# A minibinder against a streptococcal DUF4825 protein

The target was a DUF4825 domain-containing protein from Streptococcus, possibly a single domain of it.

Target sequence: MKHQFKRIILMIFPTTIFLFACQPAKNEMDSLEQYRTEYIGDNNNVVKIASLQDYPAGYTYDHIEIRSDEEPYELIIYLKVTEMPDSDYLDLEQNSNSIFDLIANLGKVTFINEETQKEIVSYNKE

Starting binder: PPAGWEVKLDSEDPANGRYVFRVVRKGEPPSPSQPSITVNIDEQGRRTYRFDGDANLFDYQDAIRQQLQ

Backbone model:
Amino acid sequence: MKHQFKRIILMIFPTTIFLFACQPAKNEMDSLEQYRTEYIGDNNNVVKIASLQDYPAGYTYDHIEIRSDEEPYELIIYLKVTEMPDSDYLDLEQNSNSIFDLIANLGKVTFINEETQKEIVSYNKE
Amino acid sequence: PPAGWEVKLDSEDPANGRYVFRVVRKGEPPSPSQPSITVNIDEQGRRTYRFDGDANLFDYQDAIRQQLQ
């Protein structure tokens, strides 16, 4: 039994750990690629892109609204914000960059605190 | 819209600028189990769209605008 465990550990664990450690953040971006769309009006894909983001700790996705009557087209993302010190709001820029990349005709992303209805931050496409 | 489908107004609250549309097969009445598109119109006339279920805004946005003229 002890010899069997030694052989299994040496062959399996090092290889698995190496592969897992080499690709931590890319896998989440690759999983969202399947929802890539040219149009903000493709709301099923847009919801997936917004809801499956890896948001910083303290944010939880709630829902979206879309403003699409005229450009710039805007995605409004409502987040629940858990208890955090006021000075420690985390940066959502990485999430906005992912969303702009995945939704081709999107011009603006706005994050709103769902409980207070106040804007957390907004980003314009550059 | 896709062939055989339409949007029907299910509820309205004009005082708050809120209108709920259901995505239905042609000839069917609105019901709460159907996908929905909710339109909010602010004091400046700007519209936002909220969704529940499998409702593609791009398929129905023009039909919604025509009903809300």
């Amino acid at each position: 039994m002890k010899h069997q465990f030694k052989r299994i550990i040496l062959m399996i664990f090092p290889t698995t750990i190496f592969l897992f450690a080499c690709q931590p953040a890319k896998n989440e971006m690759d999983s969202l690629e399947q929802y890539r769309t040219e149009y903000i009006g493709d709301n099923n894909n847009v919801v997936k892109i917004a809801s499956l983001q890896d948001y910083p700790a303290g944010y939880t996705y709630d829902h979206i609204e879309i403003r699409s009557d005229e450009e710039p087209y805007e995605l409004i993302i409502y987040l629940k914000v858990t208890e955090m010190p006021d000075s420690d709001y985390l940066d959502l820029e990485q999430n906005s960059n992912s969303i702009f990349d995945l939704i081709a005709n999107l011009g603006k992303v706005t994050f709103i605190n769902e409980e207070t209805q106040k804007e957390i931050v907004s980003y314009n496409k550059e | 819209p896709p062939a055989g489908w339409e949007v029907k107004l299910d509820s309205e609250d004009p005082a708050n600028g809120r209108y709920v549309f259901r995505v239905v097969r042609k000839g069917e009445p609105p019901s709460p189990s159907q996908p929905s598109i909710t339109v909010n119109i602010d004091e400046q006339g700007r519209r936002t769209y909220r969704f529940d279920g499998d409702a593609n805004l791009f398929d129905y946005q023009d039909a919604i605008r025509q009903q809300l003229q």

The target's site comprised a strand from H63 to R67, loop residues S68 and D69, strand residue I76, and a loop-to-helix stretch from G41 to N44. The binder faced it with its fourth strand, the following loop and its first helix.

All structures were computed, and every outcome came from an assessment of a predicted interface, not from measurement. Each mutant was made from, and compared with, the best binder so far, called the reference.

## Mutant 1

With R47->E + R50->N, predicted affinity fell. These strand arginines had rested against target D69 and H63, respectively, and the mutant could not be placed reliably. A glutamate beside an aspartate may have caused repulsion, although either edit could have been responsible.

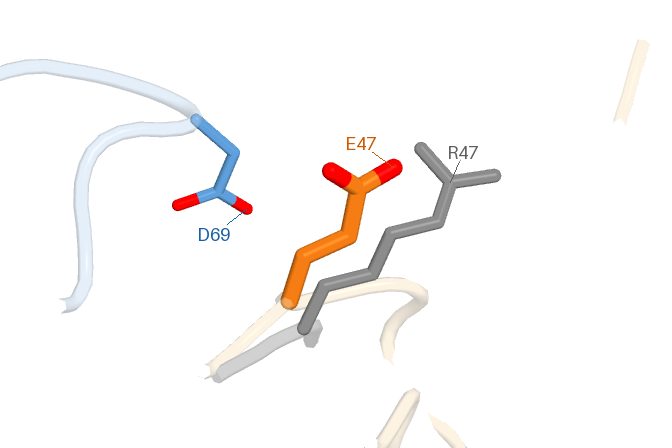
R47->E near target D69, with the old side chain gray, the new one orange and target residues blue. In every panel, a dashed line is a polar contact in that particular model; a bond that most other predictions lack is treated as absent in the text.

## Mutant 2

F58->K + Q61->M came out far ahead in the prediction and became the reference. In the binder's helix, F58 had simply leaned on target G41. Lysine kept that contact and added a backbone hydrogen bond there and a salt bridge to target D42, plausibly suiting this acidic loop. Binder M61 replaced glutamine's hydrogen bonds to target S68 and D69 with packing. Elsewhere, binder T48 and N56 gained hydrogen bonds to target R67 and N43, respectively.

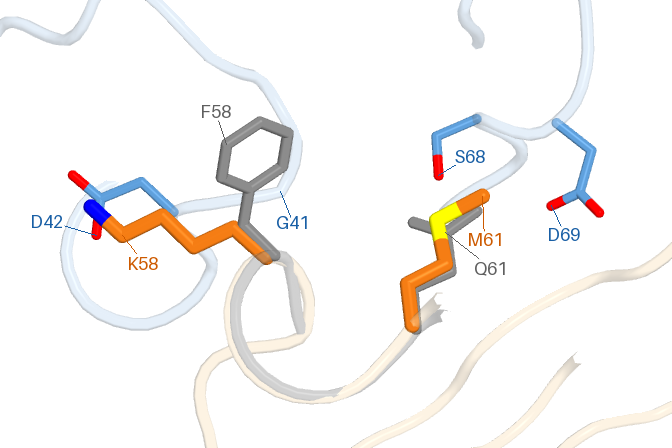
F58->K + Q61->M with target G41, D42, S68 and D69.

## Mutant 3

F51->I + L57->K was predicted to impair binding severely. Binder F51, on the strand, had touched target N43 and I66, while helix residue L57 lay against target G41 and made backbone hydrogen bonds. No dependable complex emerged; burying a charge in place of leucine was one possible cause.

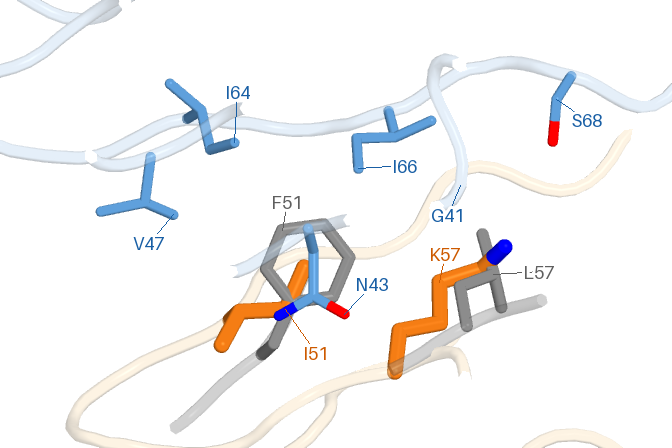
F51->I + L57->K among target G41, N43, V47, I64, I66 and S68.

## Mutant 4

The modelled interface deteriorated with R47->H + K58->G. Histidine stayed against target D69 and added a backbone hydrogen bond. Glycine retained the backbone bond to target G41 but lost lysine's packing and salt bridge, and may have loosened the helix. Binder N56 and L57 also lost hydrogen bonds.

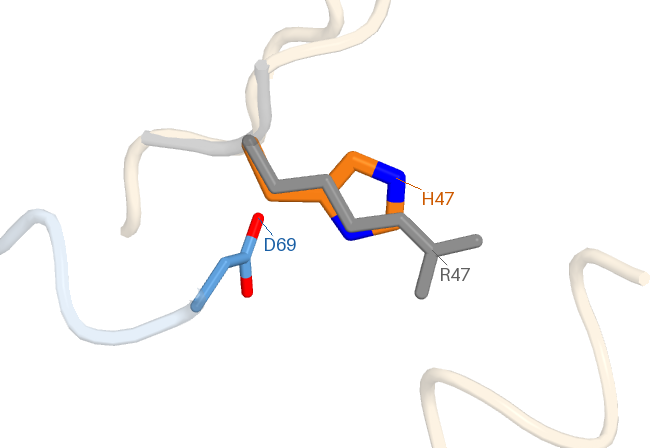
R47->H beside target D69.

## Mutant 5

Y49->N + M61->Y came out behind in the prediction. Binder position 49 still paired with the backbone of target I66, but the shorter asparagine no longer reached target D69. The new helix tyrosine only grazed the loop where methionine had nestled, and binder R65 lost its salt bridge, suggesting a looser hold on that loop.

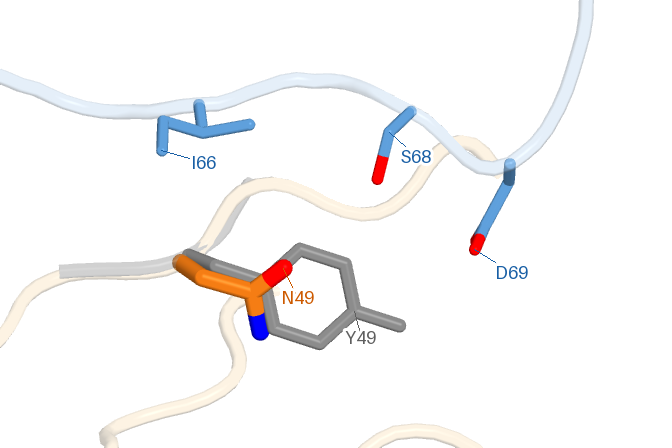
Y49->N with target I66, S68 and D69.

## Mutant 6

Predicted affinity fell sharply with T48->W + R65->N. The strand threonine had hydrogen-bonded to target R67, and the helix arginine had paired with target D69. The mutant found no convincing placement, perhaps because of added bulk, lost charge or both.

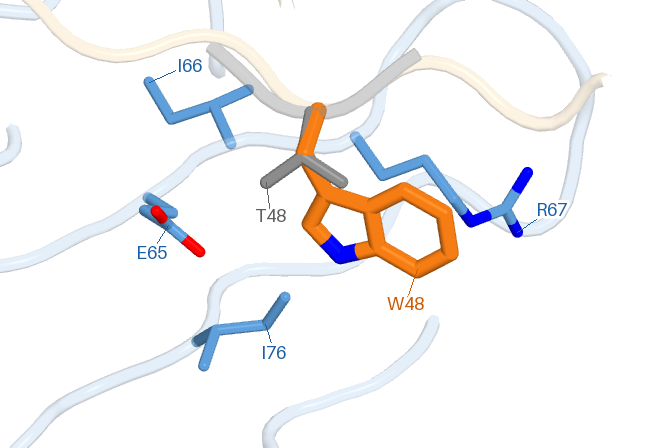
T48->W with target E65, I66, R67 and I76.

## Mutant 7

R50->W made the design much less likely to bind, by the model. The arginine had lain against target E65, and without it the binding arrangement was uncertain. A rigid indole probably suited this polar strand surface less than a flexible, positive side chain did.

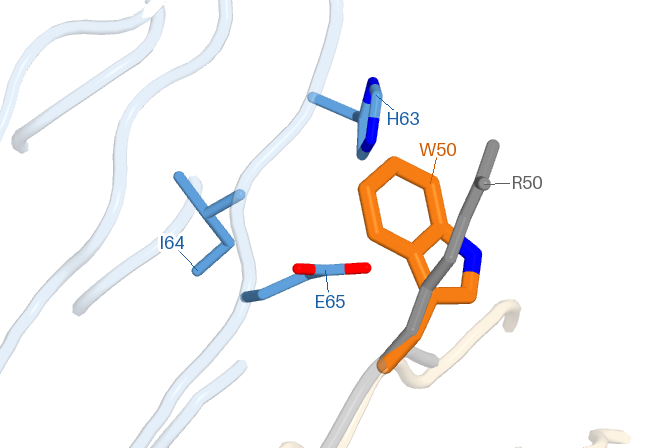
R50->W, overlaid on the reference pose, with target H63, I64 and E65.

## Mutant 8

D54->Q + R65->K was predicted to impair binding. Glutamine preserved the binder loop's hydrogen bond to target N44, but lysine scarcely reached target D69, giving up arginine's salt bridge. Binder T48 also lost its hydrogen bond to target R67, and contacts gained by binder R47 and L57 apparently did not compensate.

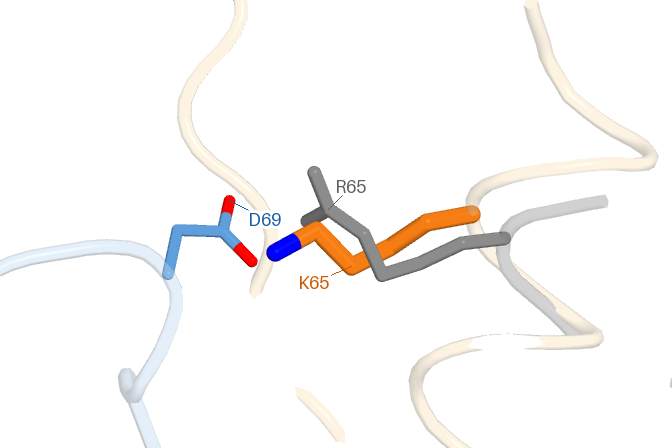
R65->K beside target D69.

## Mutant 9

With R47->K + F51->V, the modelled interface improved, and both edits entered the reference. Lysine formed a salt bridge with target D69, where arginine had only made contact. Valine stayed against target N43 but left target I66, which binder L57 now touched. Charge pairing, repacking or both may have helped. Tolerance of valine also cast suspicion on L57->K in mutant 3.

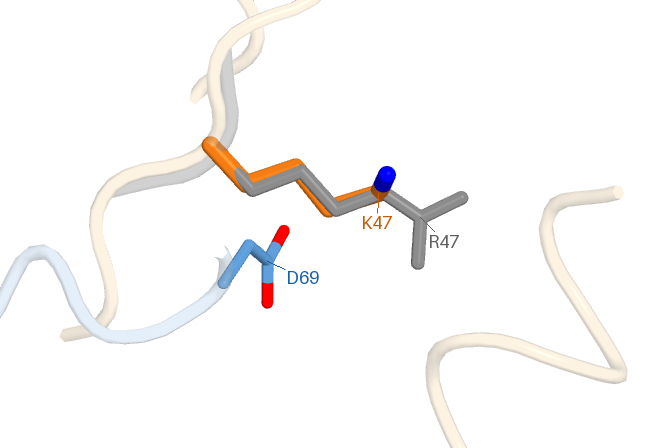
R47->K beside target D69.

## Mutant 10

G53->L + N56->W fell far behind in the prediction. In the binder's loop, G53 had only skirted target N44, whereas N56 had hydrogen-bonded to the backbone of target N43 and N44. No reliable complex was obtained. The bulky replacements may have distorted the turn and removed its polar anchoring.

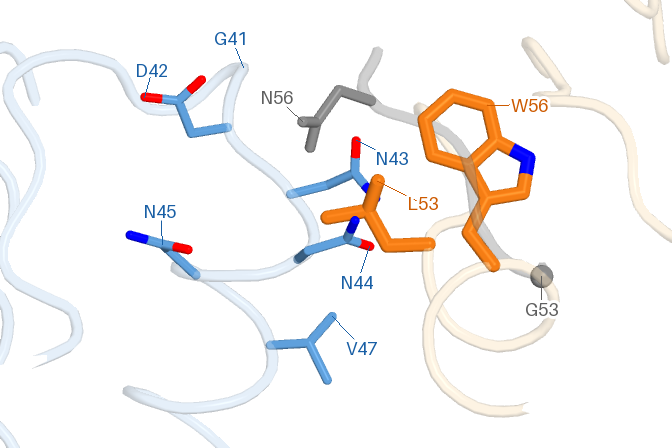
G53->L + N56->W, overlaid on the reference pose, with target G41 to N45 and V47.

## Mutant 11

Predicted affinity rose greatly with M61->Q, which restored the starting residue and gave a new reference. Methionine had merely rested on target S68; glutamine hydrogen-bonded to target S68, including its backbone, and D69. An amide seemed the better match for this polar loop. By inference, F58->K had driven the gain in mutant 2, although the backgrounds differed.

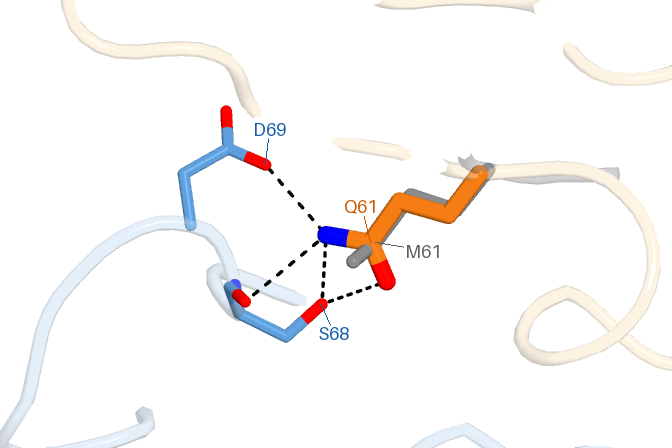
M61->Q with target S68 and D69.

## Mutant 12

K47->Y + T48->H left the design less likely to bind, by the model. Tyrosine only brushed target D69, against which lysine had sat. Histidine hydrogen-bonded to target E65 instead of R67, and binder N56 lost its bond to target D42. Removing a positive charge near the acidic loop may have contributed.

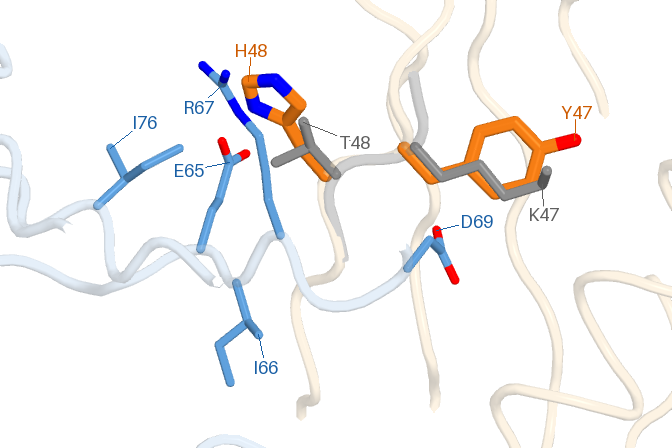
K47->Y + T48->H with target E65, I66, R67, D69 and I76.

## Mutant 13

The modelled interface deteriorated markedly with K47->E + N56->R. Glutamate brought a like charge close to target D69, and binder Y49 lost its hold on that residue. Arginine formed a salt bridge with target D42 but surrendered asparagine's bonds to the backbone of target N43 and N44. Repulsion and lost hydrogen bonds probably outweighed the new pairing.

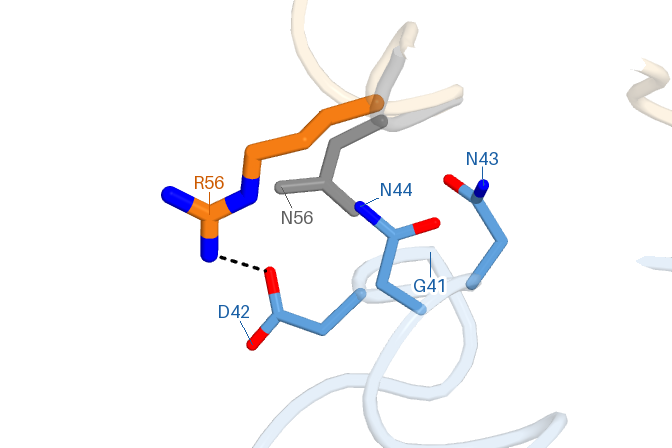
N56->R with target G41, D42, N43 and N44.

## Mutant 14

R50->T alone sent predicted affinity steeply down. In this reference, arginine had lain against target H63 and hydrogen-bonded to it. Threonine made only glancing contact with target I64 and E65, and binder T48 lost its bond to target R67. Together with mutant 7, this suggested a need for both reach and polarity, possibly positive charge.

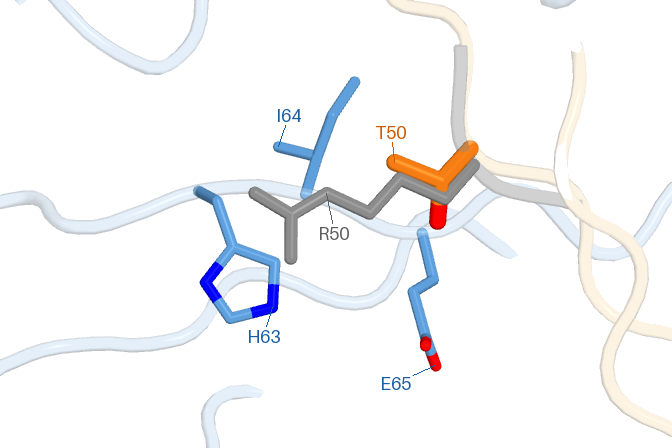
R50->T with target H63, I64 and E65.

## Mutant 15

K47->R + T48->N came out about level in the prediction and was not carried forward. Arginine formed a salt bridge with target D69, while asparagine kept threonine's hydrogen bond to target R67 and added one to target E65. The binder's own N40 and D42 also engaged that strand. The contacts did not explain why these additions brought no gain.

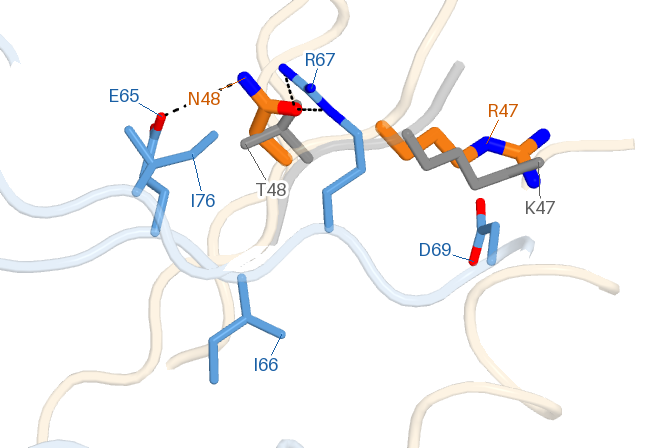
K47->R + T48->N with target E65, I66, R67, D69 and I76.

## Mutant 16

Predicted affinity hardly moved with R65->K, and the reference stood. Lysine still touched target D69 without arginine's salt bridge, so that bridge appeared dispensable here. This pointed toward D54->Q as the liability in mutant 8, though that comparison used an earlier reference.

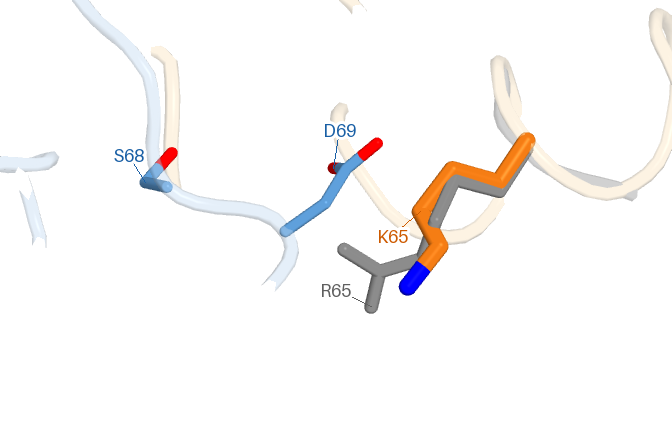
R65->K with target S68 and D69.

## Mutant 17

Y49->R + R50->Y was predicted to impair binding greatly. The original strand residues had hydrogen-bonded to target D69 and H63, respectively, and exchanging them left no trustworthy placement. Since net charge was unchanged, the location of each side chain presumably mattered.

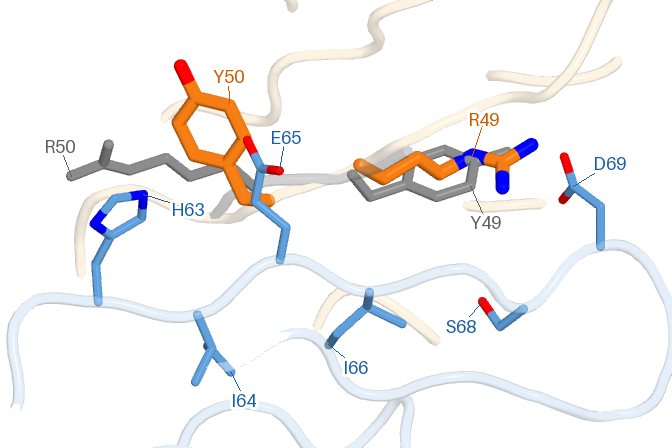
Y49->R + R50->Y, overlaid on the reference pose, with target H63 to I66, S68 and D69.

## Mutant 18

G53->N + K58->Q finished behind in the prediction. The loop asparagine found no lasting partner, while glutamine kept lysine's contacts with target G41 and also touched target Y39. Binder N56 lost its bonds to the backbone of target N43 and N44, suggesting that one or both edits had shifted the binder's loop.

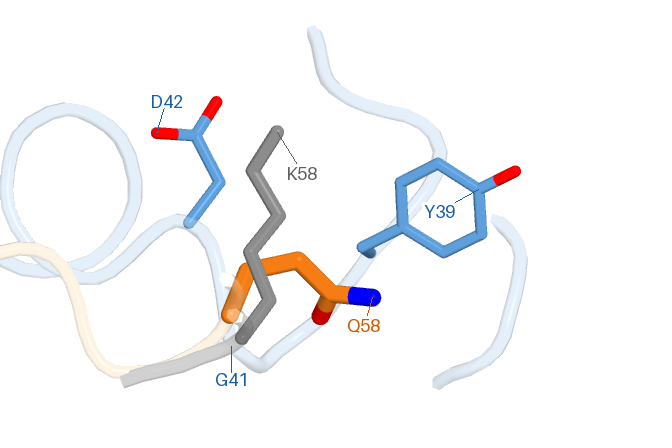
K58->Q with target Y39, G41 and D42.

## Mutant 19

A55->V left predicted affinity essentially unchanged and was not retained. This loop position bonded to target N43 through its backbone, which valine supplied too. Binder K58 regained a salt bridge with target D42 while binder N56 lost hydrogen bonds, changes that may have offset each other.

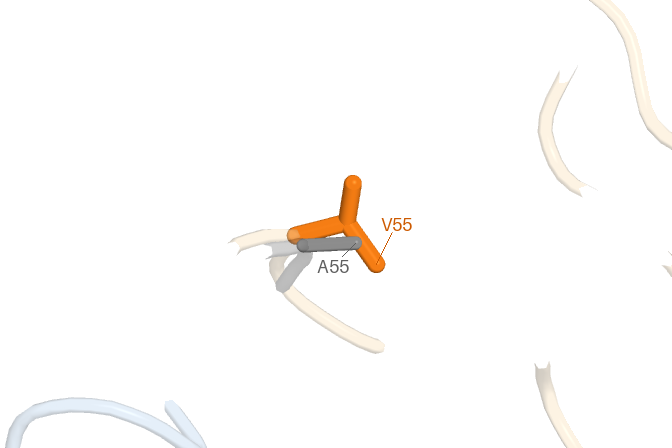
A55->V, with no target residue close enough to be drawn.

## The best design and what the target favored

Mutant 11 was the best overall, with a confidently modelled interface and a predicted affinity far above that of the start. It differed from the start by R47->K + F51->V + F58->K.

Final binder: PPAGWEVKLDSEDPANGRYVFRVVRKGEPPSPSQPSITVNIDEQGRKTYRVDGDANLKDYQDAIRQQLQ

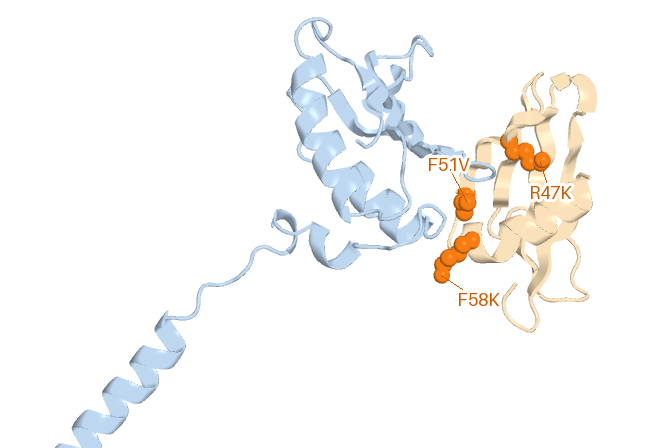
The final complex, with the target pale blue, the binder pale orange and side chains differing from the start as orange spheres.

The predictions favored a largely polar interface built around backbone pairing, between binder Y49 and target I66 and between the binder's helix and target G41. Around target D69, they favored a binder with lysine or arginine at 47 and 65, tyrosine at 49 and, most clearly, glutamine at 61. Along the target's strand, they preferred arginine at binder position 50 and a small polar residue at 48.

Near target G41 to N44, the preferred binder kept G53, D54 and N56 in its loop, hydrophobic V51 and L57 on either side, and lysine at 58, although that lysine's salt bridge came and went. Binder position 55 accepted alanine or valine.

The clearest things to avoid, by the model, were replacing binder R50 and giving up the hydrogen bonds of binder Q61. Paired edits also argued, less directly, against an acid at binder position 47, bulk at 48, 53 or 56, a charge at 57 and glycine at 58.